# Mutating a nanobody against a bacterial nuclease domain protein

The target was the bacterial Phage-Barnase-EndoU-ColicinE5/D-RelE like nuclease 2 domain-containing protein.

Target sequence: MDTVISVDGVPIRLTEERWFHIVENLDDMAGHYDDVLETVADPDLVLPGYRGSLIAVRNYGRKRYLFAIYRQVSCDDGFVITAYFDSKINRKRAIWKKT

Starting nanobody, numbered sequentially along the chain: DVQLQASGGGSVQAGGSLRLSCVASQNGFIPVMAGWYRQVPGSQRERVALIFVYGTFYAGSVEGRFTISRDNAKNSIYLQMNNLKPEDSAVYYCRALDDDDYWGQGTQVTVSS

Co-folded model of the target and the binder:
């Protein structure tokens, strides 16, 4: 299990169970464990998700944007729910952007 | 604790259509990811379709024929299955992923030639 700090200063855990589910559901995520951590820690932008979840988005080139979905449970704890690649991004919904 | 109830399976001729429904027991349950999987006896369960906040994914064998959708107000996800083929025959399971991982019971789909 590894932990990174979100743009809000909250520690976010990526557990082995969550990583297994991500790869099980989405084959193209295999080999991108560190990319998920990097995306949460240093995104290009953050979008709102469902029920207060957050979506960190980072450009990995060739129209591959990594979307890491996470939940901040408190100011001291959070976790990655899932992640995926997509070629489309809705920048106008961003609630945080890297300057 | 959330329970998922899958329905809408049945028998249909090749070329026909079915619509599967999956209803969550808890109002306001809006999972980050939801989807449909299928399994034939003796095989591994395979991914059919997934829906995320901003995207969808389909298995290559069903792309263009199946459409996943969700209605968050009804705590439901759907799979519209068109132009069904005998190889689509399976038990179909719905899944919802949020803080926890939930599976529904299966619904049988049988496609005759």
């Amino acid at each position: 299990m590894d932990t990174v700090i979100s743009v809000d200063g909250v520690p976010i855990r990526l557990t082995e169970e969550r990583w297994f589910h991500i790869v099980e559901n989405l084959d193209d995520m295999a080999g991108h464990y560190d990319d998920v951590l990097e995306t949460v820690a240093d995104p290009d932008l953050v979008l709102p998700g469902y029920r207060g979840s957050l979506i960190a988005v980072r450009n990995y080139g060739r129209k591959r944007y990594l979307f890491a979905i996470y939940r901040q449970v408190s100011c001291d704890d959070g976790f990655v729910i899932t992640a995926y690649f997509d070629s489309k991004i809705n920048r106008k919904r961003a609630i945080w952007k890297k300057t | 604790d959330v329970q998922l109830q899958a329905s809408g399976g049945g028998s249909v001729q090749a070329g026909g259509s079915l619509r599967l429904s999956c209803v969550a027991s808890q109002n306001g349950f809006i999972p980050v990811m939801a989807g449909w999987y299928r399994q034939v006896p003796g095989s591994q369960r395979e991914r059919v379709a997934l829906i995320f906040v901003y995207g969808t994914f389909y298995a290559g064998s069903v792309e263009g024929r199946f459409t996943i959708s969700r209605d968050n107000a009804k705590n439901s996800i759907y799979l519209q299955m068109n132009n069904l083929k005998p190889e689509d025959s399976a038990v179909y399971y719905c899944r919802a992923l949020d803080d926890d991982d939930y599976w529904g019971q299966g619904t049988q789909v049988t496609v005759s030639s």

All structures and effects described here were computed, and none was measured by experiment.

## CDR3 and CDR2

The first step, L97R in the binder's CDR3, was predicted to be very harmful. Leu97 had rested against the target's Thr82, and with arginine the model found no reliable way to seat the nanobody. A long, positive side chain may be a poor fit so close to the target's Arg18.

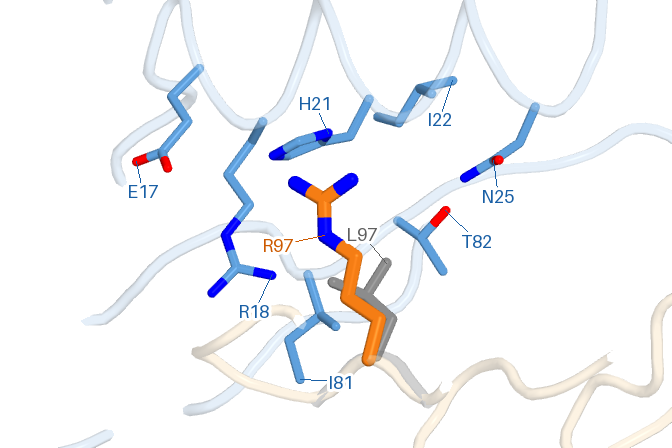
L97R overlaid on the earlier design's pose near the target's Arg18, His21 and Thr82, with the old side chain gray, the new one orange and target residues blue. Dashes in these pictures mark polar contacts in a single prediction; a bond that most other predictions lack is treated as absent in the text.

V53E, in CDR2, made the nanobody more likely to bind, by the model. Val53 had offered a hydrophobic surface to the target's Tyr50 and Ile55. Glutamate gave up Ile55 but stayed against Tyr50, hydrogen-bonded to its backbone and formed a salt bridge with the target's Arg93. It probably suited the site by pairing a nonpolar stem with a charged tip. The mutation was carried forward.

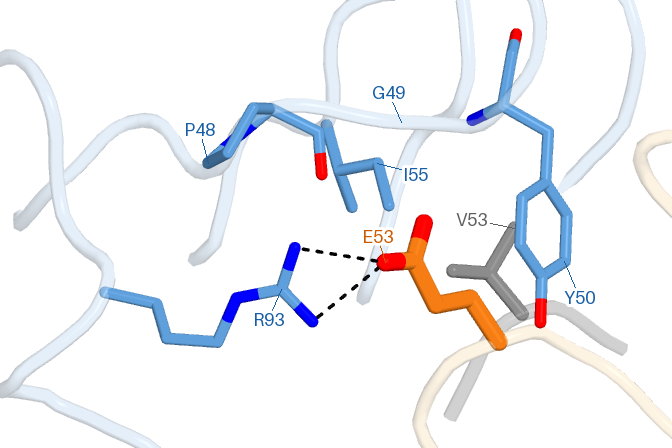
V53E with the target's Tyr50, Ile55 and Arg93.

## Around the target's Ile81

The model judged V32Y, in CDR1, harmful. Val32 had nestled against the target's Ile69 and Ile81. Tyrosine kept Ile81, lost Ile69, reached Tyr50 and Arg51, and hydrogen-bonded to Arg71. Contacts shifted elsewhere too: some appeared, but the binder's Glu53 lost its salt bridge to the target's Arg93, and Asp98 lost its bridge to Arg71. The bulky ring may have nudged the interface out of alignment.

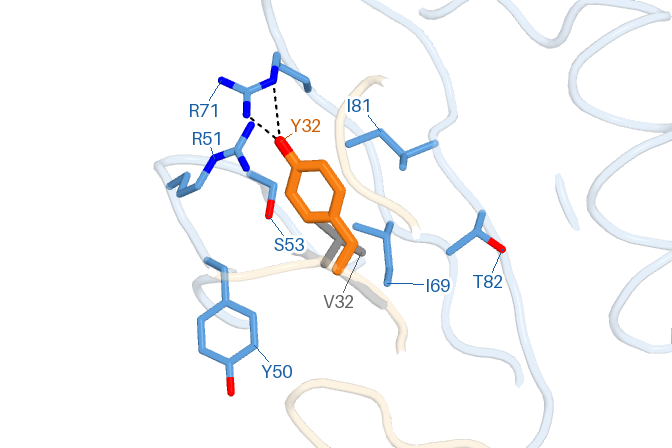
V32Y among the target's Tyr50, Arg51, Ile69, Arg71 and Ile81.

Back in CDR3, L97I was predicted to be harmless, with no real gain either. Isoleucine lost leucine's contact with the target's Thr82 and only grazed Arg18, Asn25 and Ile81. That contact seemed dispensable, suggesting that arginine's earlier trouble came from its charge or length. The best design so far kept leucine.

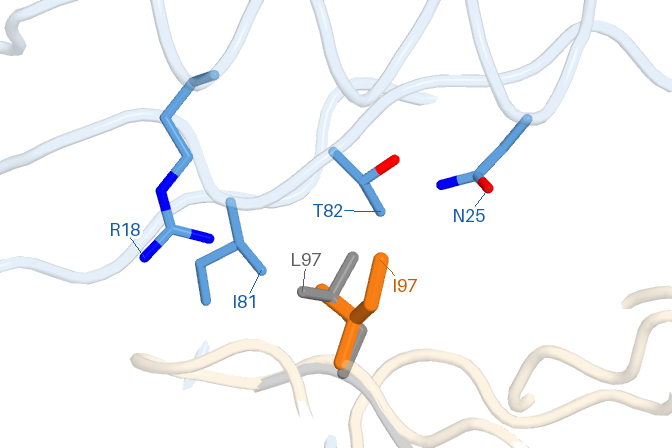
L97I beside the target's Arg18, Asn25, Ile81 and Thr82.

## CDR2 and CDR1 side chains

With Y54D in CDR2, the nanobody was far less likely to bind, by the model. Tyr54 had lain against the target's Leu47, Ile55, Asn90 and Arg93, hydrogen-bonding to Arg93 and the backbone of Pro48. The aspartate variant had no dependable docked structure. Although a positive residue was nearby, a short acid presumably could not replace the ring on this partly hydrophobic patch.

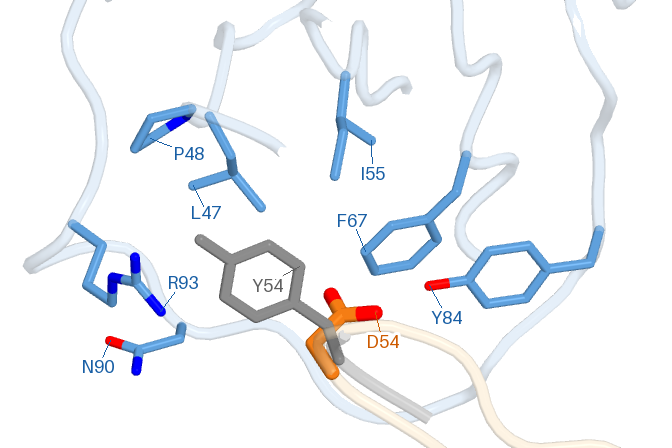
Y54D overlaid on the earlier design's pose, with the target's Leu47, Pro48, Ile55 and Arg93.

P31Y, in CDR1, came out as harmful in the prediction. Proline and tyrosine both merely brushed the target's Tyr50, and the binder's Leu97 even gained a contact with the target's Ile81. The contacts did not explain the decline, though proline's rigidity may have helped shape the loop.

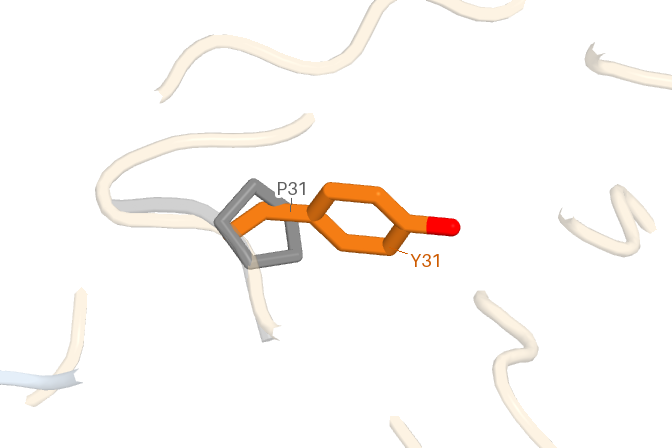
P31Y, with no target residue close enough to be drawn.

The next step, Y54I, was predicted to be very harmful. Isoleucine offered a hydrophobic side chain in place of the tyrosine that met the target's Leu47 and Ile55, yet the model could not settle on a complex. Hydrophobicity alone was apparently insufficient without tyrosine's reach, flat ring and hydroxyl.

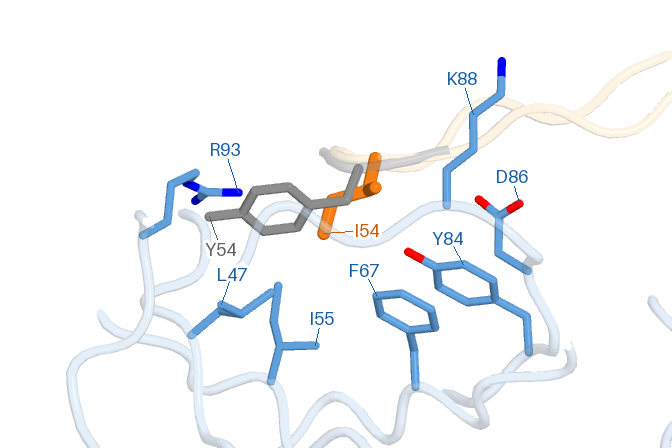
Y54I near the target's Leu47, Ile55, Phe67 and Arg93.

## The target's Arg71 and Tyr84

D99W in CDR3 sharply lowered the modelled likelihood of binding. Asp99 had formed a salt bridge with the target's Arg71, sat against Arg71 and Phe79, and made a backbone hydrogen bond with Arg18. No trustworthy arrangement emerged with tryptophan, which both removed the charge and added considerable bulk. Either change could have been responsible.

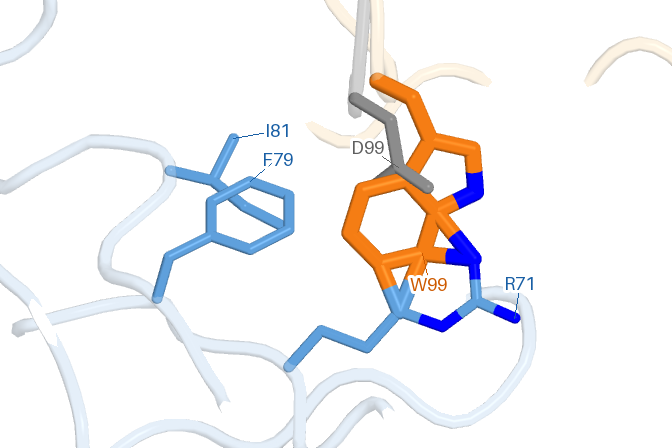
D99W with the target's Arg71, Phe79 and Ile81.

By the model, F52L in CDR2 was harmless and left binding about as likely as before. Phe52 had touched the target's Ile69 and Tyr84, while leucine retained only Tyr84. An aromatic ring therefore seemed optional here, but with nothing gained, phenylalanine stayed.

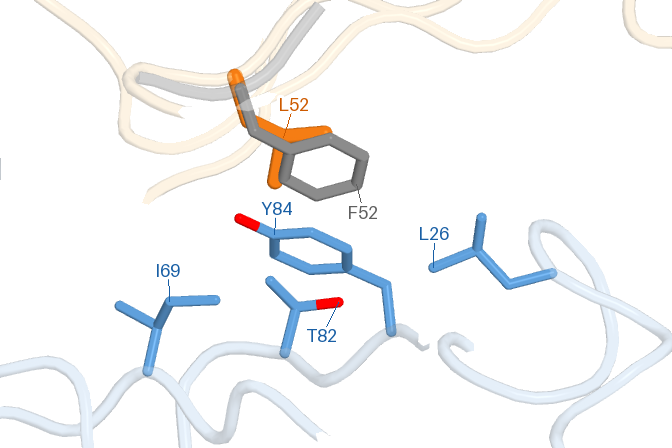
F52L among the target's Leu26, Ile69, Thr82 and Tyr84.

F52G, at the same position, was predicted to do severe harm. Glycine left no side chain to meet the target's Ile69 or Tyr84, and the nanobody's placement became uncertain. Taken with the leucine result, this suggested a need for hydrophobic bulk, although glycine may also have loosened the backbone.

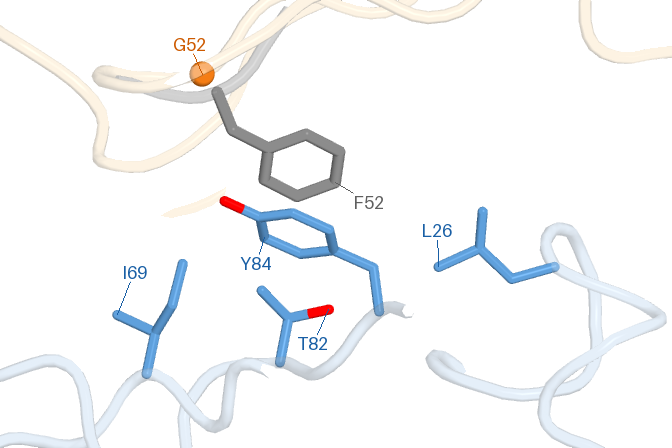
F52G facing the target's Leu26, Ile69, Thr82 and Tyr84.

## The target's arginines and their neighbors

The CDR3 mutation D98W left the nanobody much less likely to bind, according to the model. Asp98 had made salt bridges with the target's Arg51 and Arg71, and the tryptophan variant yielded no credible complex. As at position 99, a small acid appeared to suit this positive patch far better than a large neutral ring.

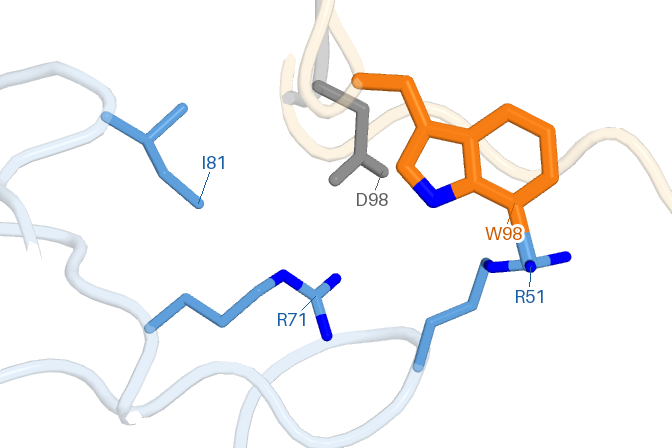
D98W beside the target's Arg51, Arg71 and Ile81.

In CDR2, E53S was predicted to be harmful. Serine still touched the target's Tyr50, but lost the hydrogen bond to its backbone and the salt bridge with Arg93. Since both serine and valine fared worse than glutamate, the advantage probably lay in a negative charge with enough reach.

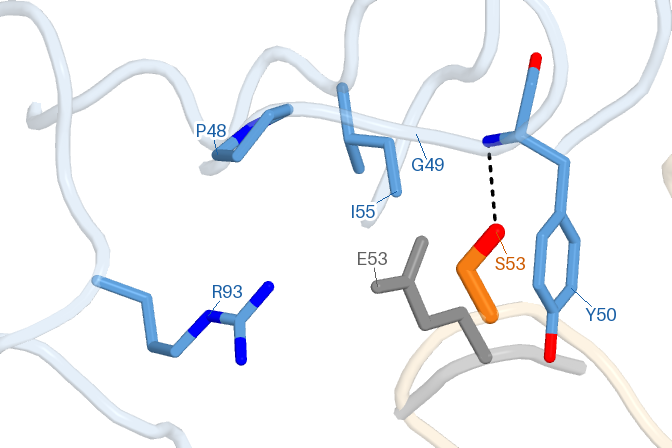
E53S with the target's Tyr50, Ile55 and Arg93.

Y54R proved very harmful in the model. With arginine replacing the tyrosine that had spanned the target's Leu47, Ile55 and Arg93, no convincing binding position was found. Arginine had length, but it likely brought a positive charge too near Arg93 while covering the hydrophobic residues poorly.

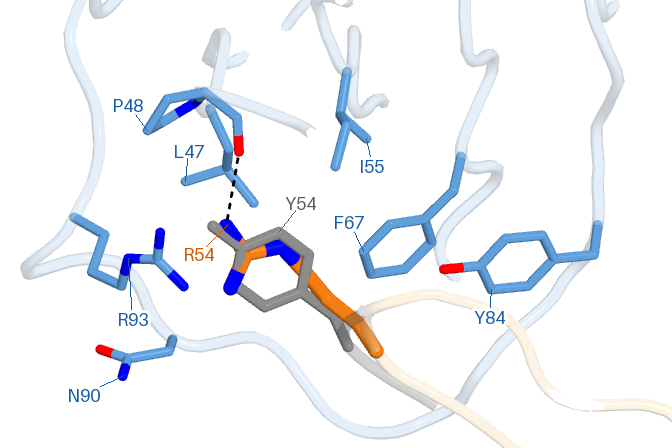
Y54R near the target's Leu47, Ile55, Asn90 and Arg93.

Another mutation there, Y54H, reduced the predicted likelihood of binding. Histidine kept the target's Leu47 and touched Phe67, but lost Ile55, Asn90 and the hydrogen bonds to Pro48 and Arg93. The binder's Phe52 also slipped away from the target's Ile69. The smaller ring seemed able to do only part of tyrosine's job.

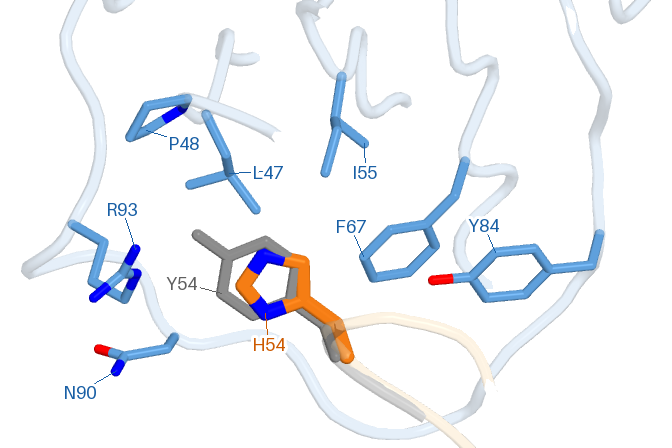
Y54H with the target's Leu47, Pro48, Phe67 and Arg93.

For Y54T, the prediction was again harmful. Threonine exchanged tyrosine's contacts for one with the target's Phe67 and a hydrogen bond to Tyr84, and the binder's Phe52 again lost the target's Ile69. Threonine and histidine, both polar and typically neutral, cost less than the charged or purely hydrophobic replacements. Still, neither reproduced tyrosine's combination of broad contact and distant hydrogen bonds, so Tyr54 remained.

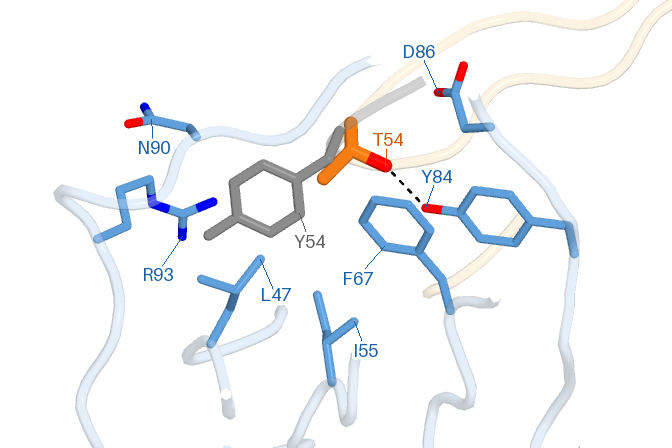
Y54T among the target's Phe67, Tyr84 and Arg93.

## The target's His21, Tyr84 and Leu26

M33E, in CDR1, was predicted to be very helpful. Met33 had made no consistent contact with the target. Glutamate lay against the target's His21 and hydrogen-bonded to both His21 and Thr82, linking the binder to a helix and a strand at once. Its carboxylate, a good hydrogen-bond acceptor, likely supplied what these polar side chains needed, outweighing the lost contact between the binder's Phe52 and the target's Ile69. Glu33 joined Glu53 in the best design so far.

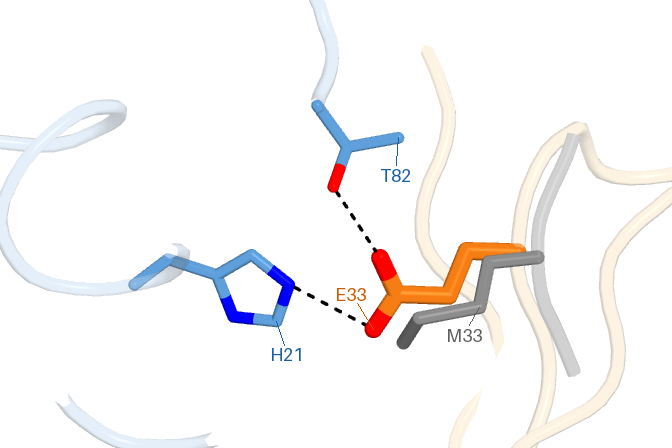
M33E with the target's His21 and Thr82.

G55A in CDR2 raised the likelihood of binding, by the model. Gly55 had only skimmed the target's Tyr84 and Asp86, whereas alanine's methyl group sat against Tyr84. It probably filled a small gap and may also have steadied the loop. This mutation was kept as well.

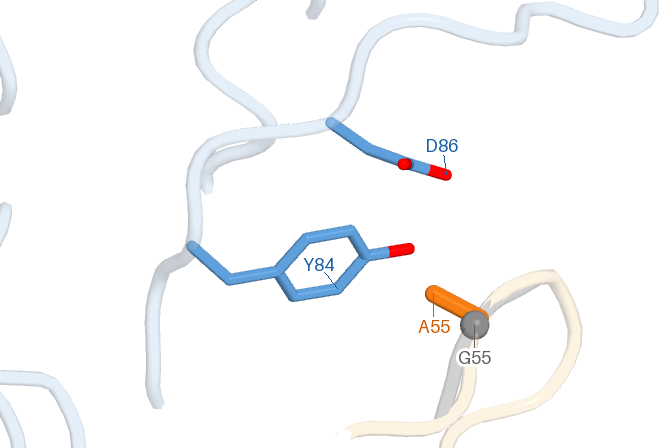
G55A beside the target's Tyr84 and Asp86.

The model rated L50N, also in CDR2, as harmful. The binder's Leu50 had made a hydrophobic contact with the target's Leu26, which asparagine abandoned for a faint touch on Asn25. The binder's Glu33 also stopped lying against the target's His21. A polar amide seemed a poor partner for leucine, and the mutation was dropped.

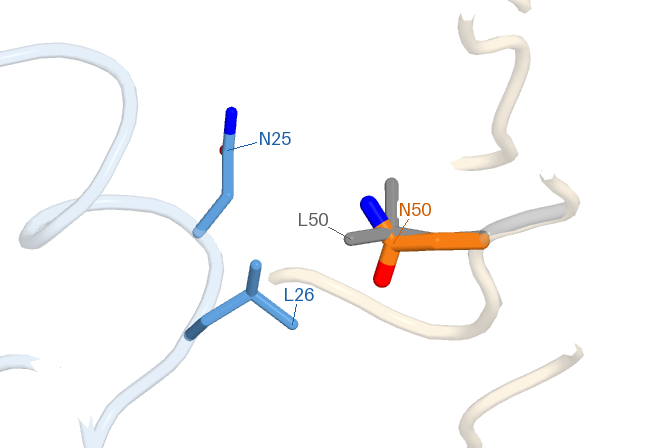
L50N near the target's Asn25 and Leu26.

## What this target wants from a binder

The best design overall carried M33E+V53E+G55A. The model was confident in its interface and rated it far more likely to bind than the starting nanobody.

Final sequence: DVQLQASGGGSVQAGGSLRLSCVASQNGFIPVEAGWYRQVPGSQRERVALIFEYATFYAGSVEGRFTISRDNAKNSIYLQMNNLKPEDSAVYYCRALDDDDYWGQGTQVTVSS

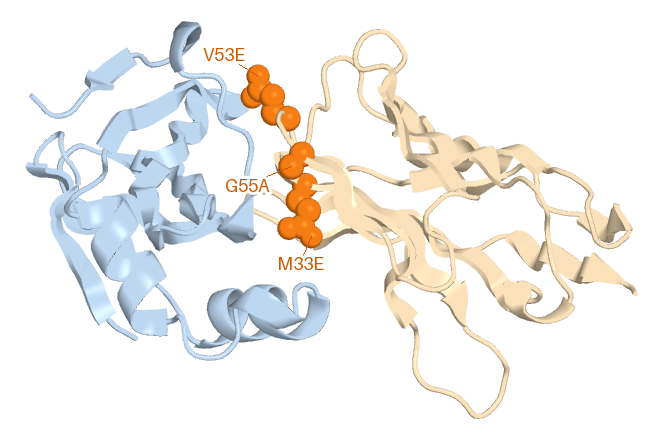
The final complex, with the target pale blue, the binder pale orange and side chains that differ from the start shown as orange spheres.

The predictions favored acidic side chains facing the target's polar and positive residues. The binder's Glu33 hydrogen-bonded to the target's His21 and Thr82, Glu53 paired with Arg93, Asp98 with Arg51 and Arg71, and Asp99 with Arg71. The binder's Tyr37 and Arg47 added framework hydrogen bonds to the target's Asn25, though neither was mutated.

On the target's hydrophobic surface, the predictions favored well-matched sizes. Tyrosine at binder position 54 beat every replacement tried, covering the target's Leu47 and Ile55 while hydrogen-bonding to Pro48 and Arg93. The binder also did best with compact Val32 against the target's Ile69 and Ile81, Leu50 against Leu26, and Ala55 against Tyr84. Position 52 accepted phenylalanine or leucine, and position 97 leucine or isoleucine.

The predictions argued against putting arginine at binder positions 54 or 97, near the target's own arginines, and against large rings at 31, 32, 98 or 99. They also disfavored removing the side chain at 52, shortening the acid at 53 to serine, or placing a polar amide at 50.